Engineer: The target is the ribosomal silencing factor RsfS, from the Bacteroidota/Chlorobiota group: MAETQKLLDAIKNGMTEKKAKNIVKMDFANTLNSITDYFMICEVETDKQAVTVADSVERIVRNETGEKVFHKEGYENAEWIILDYFDVMVHVFRSEFRESYQLEDLWADAEITNIEVKYSSIEN

The starting design is a 69-residue minibinder: DEEDELEEWLRRNIKGLEARKEFLRRLRRMIEAARNEGDEEKAEIFERIYEMFAEIFKKHKEVIEKLAQ

Here is the predicted structure of the unmutated complex.
Amino acid sequence: MAETQKLLDAIKNGMTEKKAKNIVKMDFANTLNSITDYFMICEVETDKQAVTVADSVERIVRNETGEKVFHKEGYENAEWIILDYFDVMVHVFRSEFRESYQLEDLWADAEITNIEVKYSSIEN
Amino acid sequence: DEEDELEEWLRRNIKGLEARKEFLRRLRRMIEAARNEGDEEKAEIFERIYEMFAEIFKKHKEVIEKLAQ
């Protein structure tokens, strides 16, 4: 529980460092067909930003939790990148593909939390 | 106790193997249904989802089985 929350926080920090948008946590604790404990999903505008966000997540997770990503998928075209930490799966989508896949809709039972992040767009 | 933590993790993830297989079977049914309706765009979406998760779950199974030995 505490270890998983630390992992979730680090993933969020990695996503926000590179300004990923529309960050969502899916909690599968009460889902009959759960394939993992959590998804962390975000979106970006370009393939280069997708890779940048995924790399940031991996680095920050390693630094803050010591966890190594077990498997990475989707880097070749960066339309949808998955970082797999067993209990948590990170999904970085280009916005067009997030809209097409509607991955969240596959689990009606999952608890969905929008993680609001405010980015400063001006340097003062 | 670290041995207890590994054992609990293994039990949870071994249980998860069946859910992962069921999810892939559900995706196959969704692909087939979309094709039977003539909705190739939806079928291609579900096929891509299937491909991404199938590869990840294959890796999960390999590690879980090695650790369970």
């Amino acid at each position: 529980m505490a270890e998983t929350q630390k992992l979730l926080d680090a993933i969020k920090n990695g996503m926000t460092e590179k300004k990923a948008k529309n960050i969502v946590k899916m909690d599968f604790a009460n889902t009959l067909n759960s394939i993992t404990d959590y998804f962390m999903i975000c979106e970006v505008e370009t393939d280069k930003q997708a890779v940048t966000v995924a790399d940031s997540v991996e680095r920050i997770v390693r630094n803050e939790t010591g966890e190594k990503v077990f498997h990475k998928e989707g880097y070749e075209n960066a339309e949808w990148i998955i970082l797999d930490y067993f209990d948590v799966m990170v999904h970085v989508f280009r916005s067009e593909f997030r809209e097409s896949y509607q991955l969240e809709d596959l689990w009606a039972d999952a608890e969905i939390t929008n993680i609001e992040v405010k980015y400063s767009s001006i340097e003062n | 106790d670290e041995e207890d933590e590994l054992e609990e993790w293994l039990r949870r993830n071994i249980k998860g193997l069946e859910a992962r297989k069921e999810f892939l079977r559900r995706l196959r049914r969704m692909i087939e249904a979309a094709r039977n309706e003539g909705d190739e765009e939806k079928a291609e979406i579900f096929e891509r989802i299937y491909e991404m998760f199938a590869e990840i779950f294959k890796k999960h199974k390999e590690v879980i089985e090695k650790l369970a030995q």

Where do they meet?

Analyst: Two binder helices cover a hydrophobic patch on the target that includes Ile35, Trp80, Ile82 and Leu106, bordered by Phe86 and the acidic Asp37, Glu73, Asp84 and Asp87. All structures and binding outcomes here are computed predictions, not measurements.

Engineer: With that design as the template, is R35K predicted to weaken binding?

Analyst: Yes, it is. Neither side chain at this helix 1 position holds a target contact. Elsewhere, binder His60 loses its hydrogen bond to target Asp84, but nothing local explains the result.

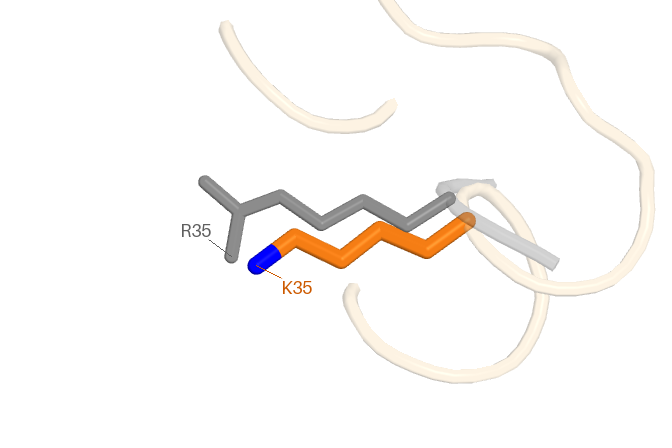
R35K has no target residue near enough to draw; close-ups show old side chains in gray, new ones in orange and target residues in blue. Here and below, any dashes link polar atoms that lie close in one sampled model; the text counts only contacts that most of the models share.

Engineer: Weaker or stronger: the mutant with F23L/L27F?

Analyst: Much weaker, by prediction. In helix 1, Phe23 rests against target Ile35, Leu106 and Trp107. Leucine loses Leu106, although the binder's new Phe27 picks it up. Relocating the ring apparently fails to compensate, but neither swap is tested alone.

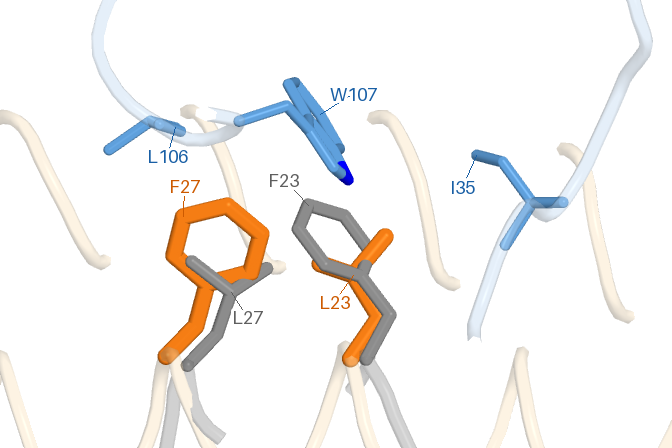
F23L/L27F with target Ile35, Leu106 and Trp107.

Engineer: What's the binding outcome of H60E?

Analyst: A predicted improvement, so this becomes the template. His60, in helix 2, hydrogen-bonds to target Asp84. Glutamate gives up that bond, stays against target Asp84 and Phe86, and adds Phe70, while binder Ile56 reaches target Glu73. The extra packing may help, but with like charges now adjacent, the gain is hard to explain.

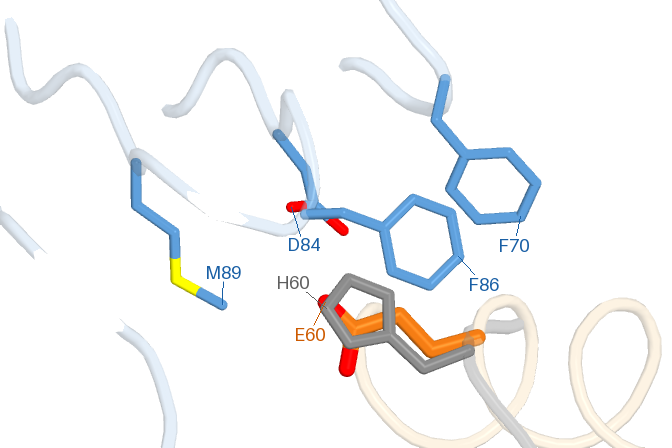
H60E with target Phe70, Asp84, Phe86 and Met89.

Engineer: Does R12K/I49M weaken binding?

Analyst: No, it strengthens predicted binding, and both swaps join the template. In helix 1, Lys12 forms salt bridges with target Asp37 and Asp87, where the previous template's arginine reaches only Asp87. In helix 2, Met49 keeps isoleucine's contacts with target Trp80 and Leu106 and adds Tyr101 and Leu103, perhaps because its flexible chain reaches further. Binder Arg48 also gains a bridge to target Glu76. Either swap could be responsible.

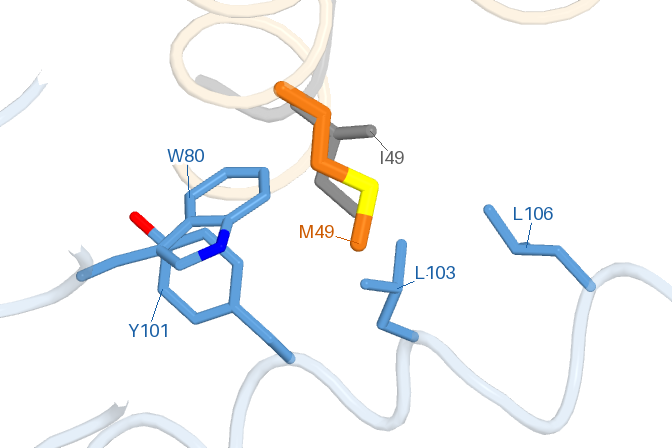
I49M with target Trp80, Tyr101, Leu103 and Leu106.

Engineer: Is the binder weaker or stronger with R48H/K59A?

Analyst: Neither, as modelled, so the template stays. In helix 2, His48 trades the bridge to target Glu76 for a hydrogen bond to Tyr101, and Ala59 still meets target His71. Neither long, charged side chain seems essential.

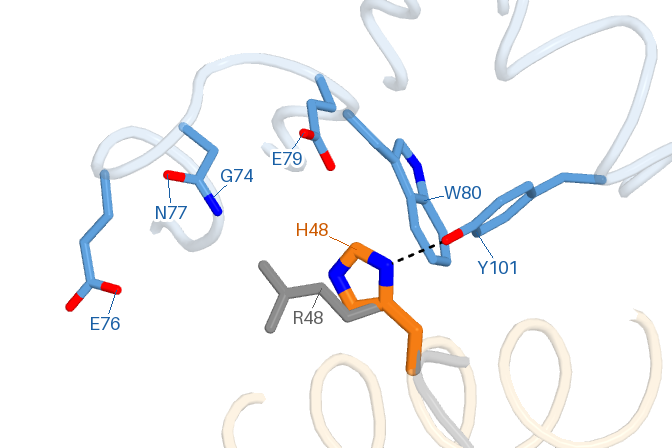
R48H with target residues including Glu76, Trp80 and Tyr101.

Engineer: What does K12M/E55R do to binding?

Analyst: A reduction is predicted. Arg55, in helix 2, turns a like-charge pairing with target Glu73 into a salt bridge, but binder Met12 lets go of target Asp37 and Asp87. That loss probably outweighs the new bridge.

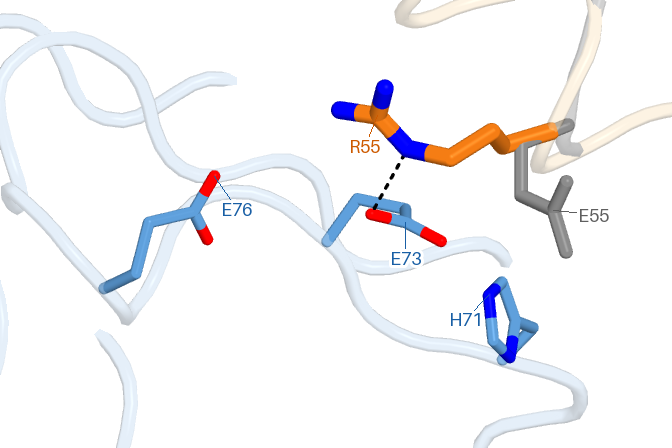
E55R with target His71, Glu73 and Glu76.

Engineer: Is K12E/R20W expected to weaken binding?

Analyst: Yes. Binder Glu12 loses the bridges to the target's aspartates, whose charge it now shares. Trp20, also in helix 1, keeps arginine's contact with target Ile35 and adds Met89, while some packing elsewhere disappears. The charge reversal is a plausible cause, though the bulky tryptophan may contribute.

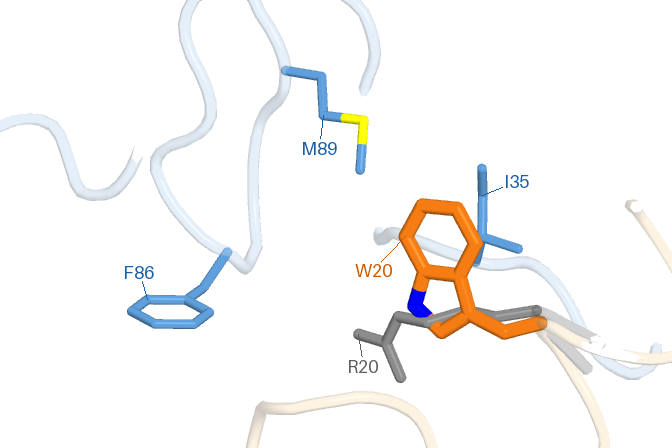
R20W with target Ile35, Phe86 and Met89.

Engineer: Weaker or stronger with E55Y?

Analyst: Neither, in the prediction. Tyrosine removes the like charge beside target Glu73 and lies against both it and His71. However, binder Arg48 loses target Glu76 and binder Met52 loses target Gly74, so the effects may cancel.

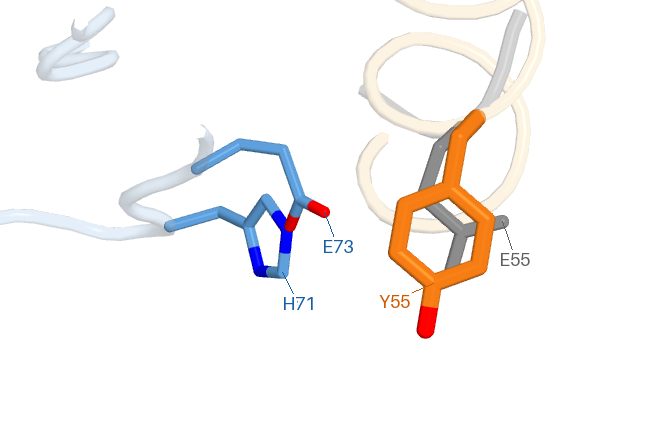
E55Y with target His71 and Glu73.

Engineer: What's the outcome of F23V/I64K?

Analyst: A large drop in predicted binding. Binder Val23 only grazes target Ile35 and Trp107 and misses Leu106. Near the end of helix 2, Lys64 gives up isoleucine's contact with target Phe86. Both mutants that shrink binder Phe23 fare badly, suggesting the ring matters, though each carries another swap.

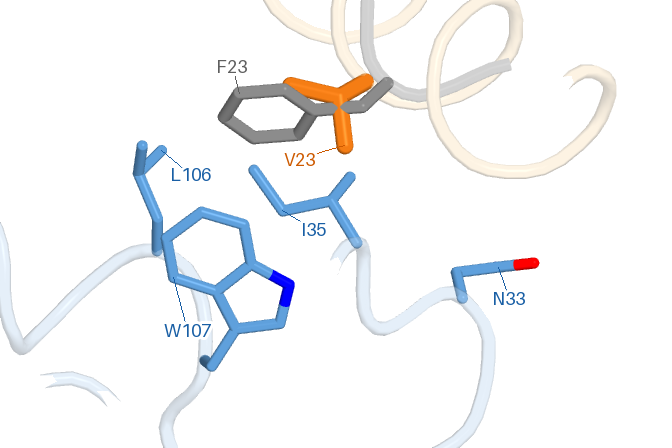
F23V with target Asn33, Ile35, Leu106 and Trp107.

Engineer: Does A19Y weaken binding?

Analyst: No, computed binding looks unaffected. Ala19, in helix 1, touches target Asn33, and tyrosine extends along that loop to Ser34, while binder Arg48 loses its salt bridge. This polar edge seems to accept bulk without rewarding it.

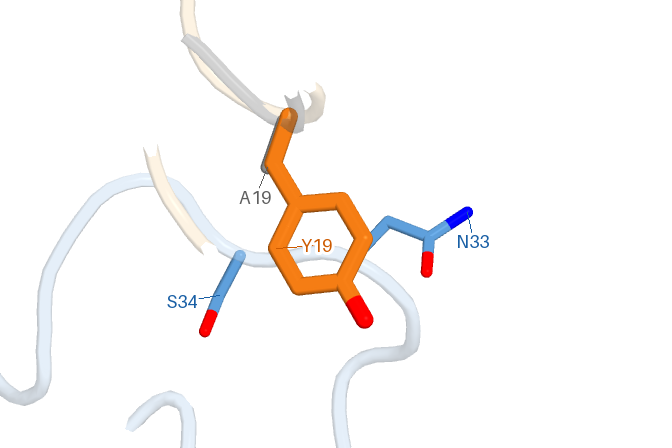
A19Y with target Asn33 and Ser34.

Engineer: And with A19L, weaker or stronger?

Analyst: Neither is predicted. Leucine merely brushes target Asn33, Ser34 and Ile35, apparently finding no pocket to fill. The template keeps alanine.

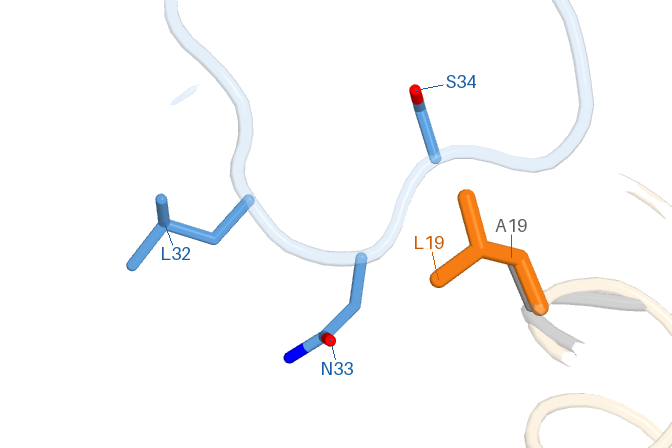
A19L with target Leu32, Asn33 and Ser34.

Engineer: How does binding respond to I45T/K59Y?

Analyst: No meaningful shift is predicted. In helix 2, the smaller Thr45 keeps target Tyr101 but loses Ser100. Binder Tyr59 retains target His71 and adds Phe70, and binder Trp9 gains a hydrogen bond to target Asp87. Both swapped positions look tolerant, unless their effects offset each other.

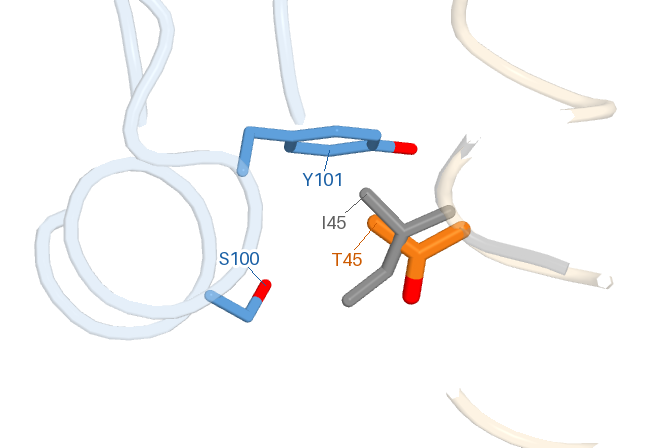
I45T with target Ser100 and Tyr101.

Engineer: Does K12A weaken binding?

Analyst: Yes, according to the prediction. Alanine cannot bridge to target Asp37 and Asp87, and a new hydrogen bond from binder Arg20 to the backbone of target Ile35 does not make up for it. This swap isolates position 12, supporting the idea that its positive charge matters.

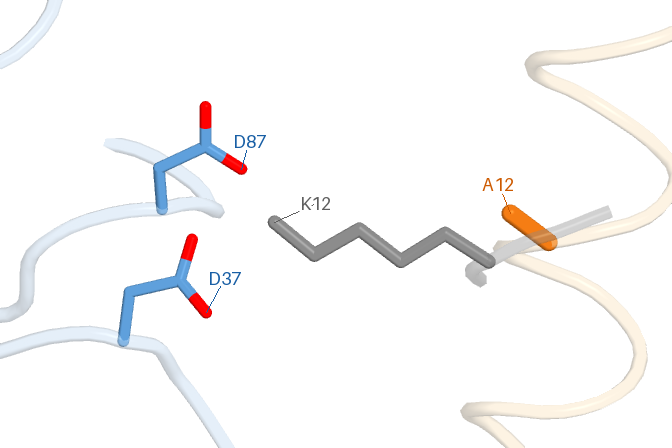
K12A with target Asp37 and Asp87.

Engineer: Weaker or stronger: the mutant with F57Y/E60M?

Analyst: Neither, as computed. In helix 2, Tyr57 loses phenylalanine's contact with target Ile35. Binder Met60 stays on target Phe86 and removes the like charge beside Asp84, which now forms a salt bridge with binder Arg20. Other contacts come and go, possibly balancing out.

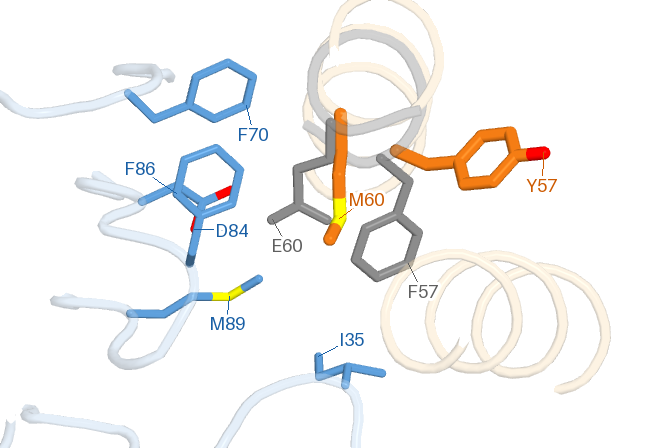
F57Y/E60M with target Ile35, Phe70, Asp84, Phe86 and Met89.

Engineer: What's the binding outcome of I45V/F53E?

Analyst: A large predicted reduction. The binder can no longer be placed reliably, so there are no new contacts to read. In the template, Phe53 of helix 2 nestles among target Ile35, Phe39, Trp80, His91 and Leu103, where burying a charge should be costly. Binder Ile45, against target Ser100 and Tyr101, tolerates threonine in an earlier mutant, making F53E the likelier cause.

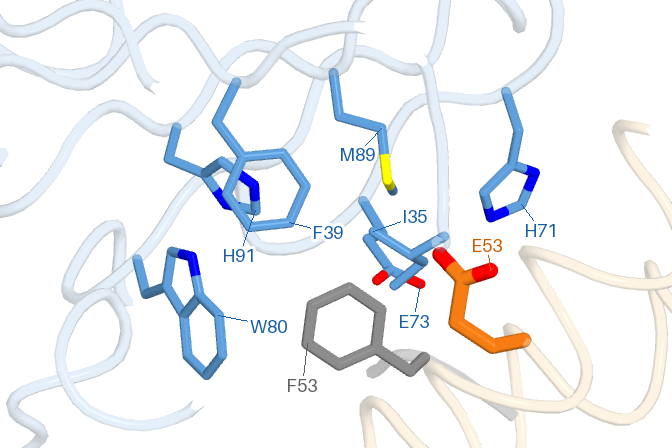
F53E with target residues including Ile35, Phe39, Trp80 and His91.

Engineer: Does K12Q/A19L weaken binding?

Analyst: Yes, predicted binding falls sharply. The binder's neutral Gln12 loses the bridges to target Asp37 and Asp87, and its Leu19 only skims target Ser34 and Ile35. Since A19L alone changes little, K12Q is the main suspect, though the contacts don't explain why the drop exceeds that of K12A.

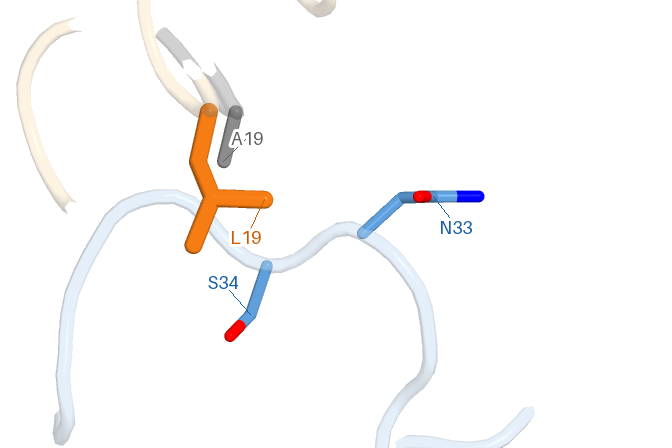
A19L with target Asn33 and Ser34.

Engineer: Which design comes out best overall?

Analyst: The template carrying R12K/I49M/H60E, which has a confidently modelled interface and is predicted to bind better than the start: DEEDELEEWLRKNIKGLEARKEFLRRLRRMIEAARNEGDEEKAEIFERMYEMFAEIFKKEKEVIEKLAQ

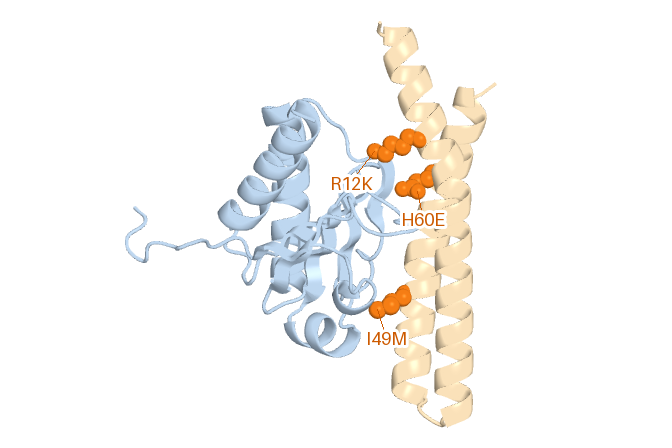
The final complex, with the target in pale blue, the binder in pale orange and the side chains changed by R12K/I49M/H60E as orange spheres.

Engineer: So what does this target want from a binder?

Analyst: The predictions favor a hydrophobic core with a positive charge at its edge. That means binder Phe23 against target Ile35, Leu106 and Trp107, binder Phe53 and Met49 around target Trp80, and binder Lys12 facing target Asp37 and Asp87. Of these, only Lys12 is probed by a lone swap. At binder position 60, glutamate is favored over histidine, but methionine does about as well alongside F57Y, so the negative charge may be unnecessary.

Binder positions 19, 45, 48, 55 and 59 appear to accept some variety, with no predicted reward for extra contacts. The changes to avoid are neutralizing or reversing the charge at 12, shrinking the ring at 23, putting an acid at 53 and, for unclear reasons, R35K.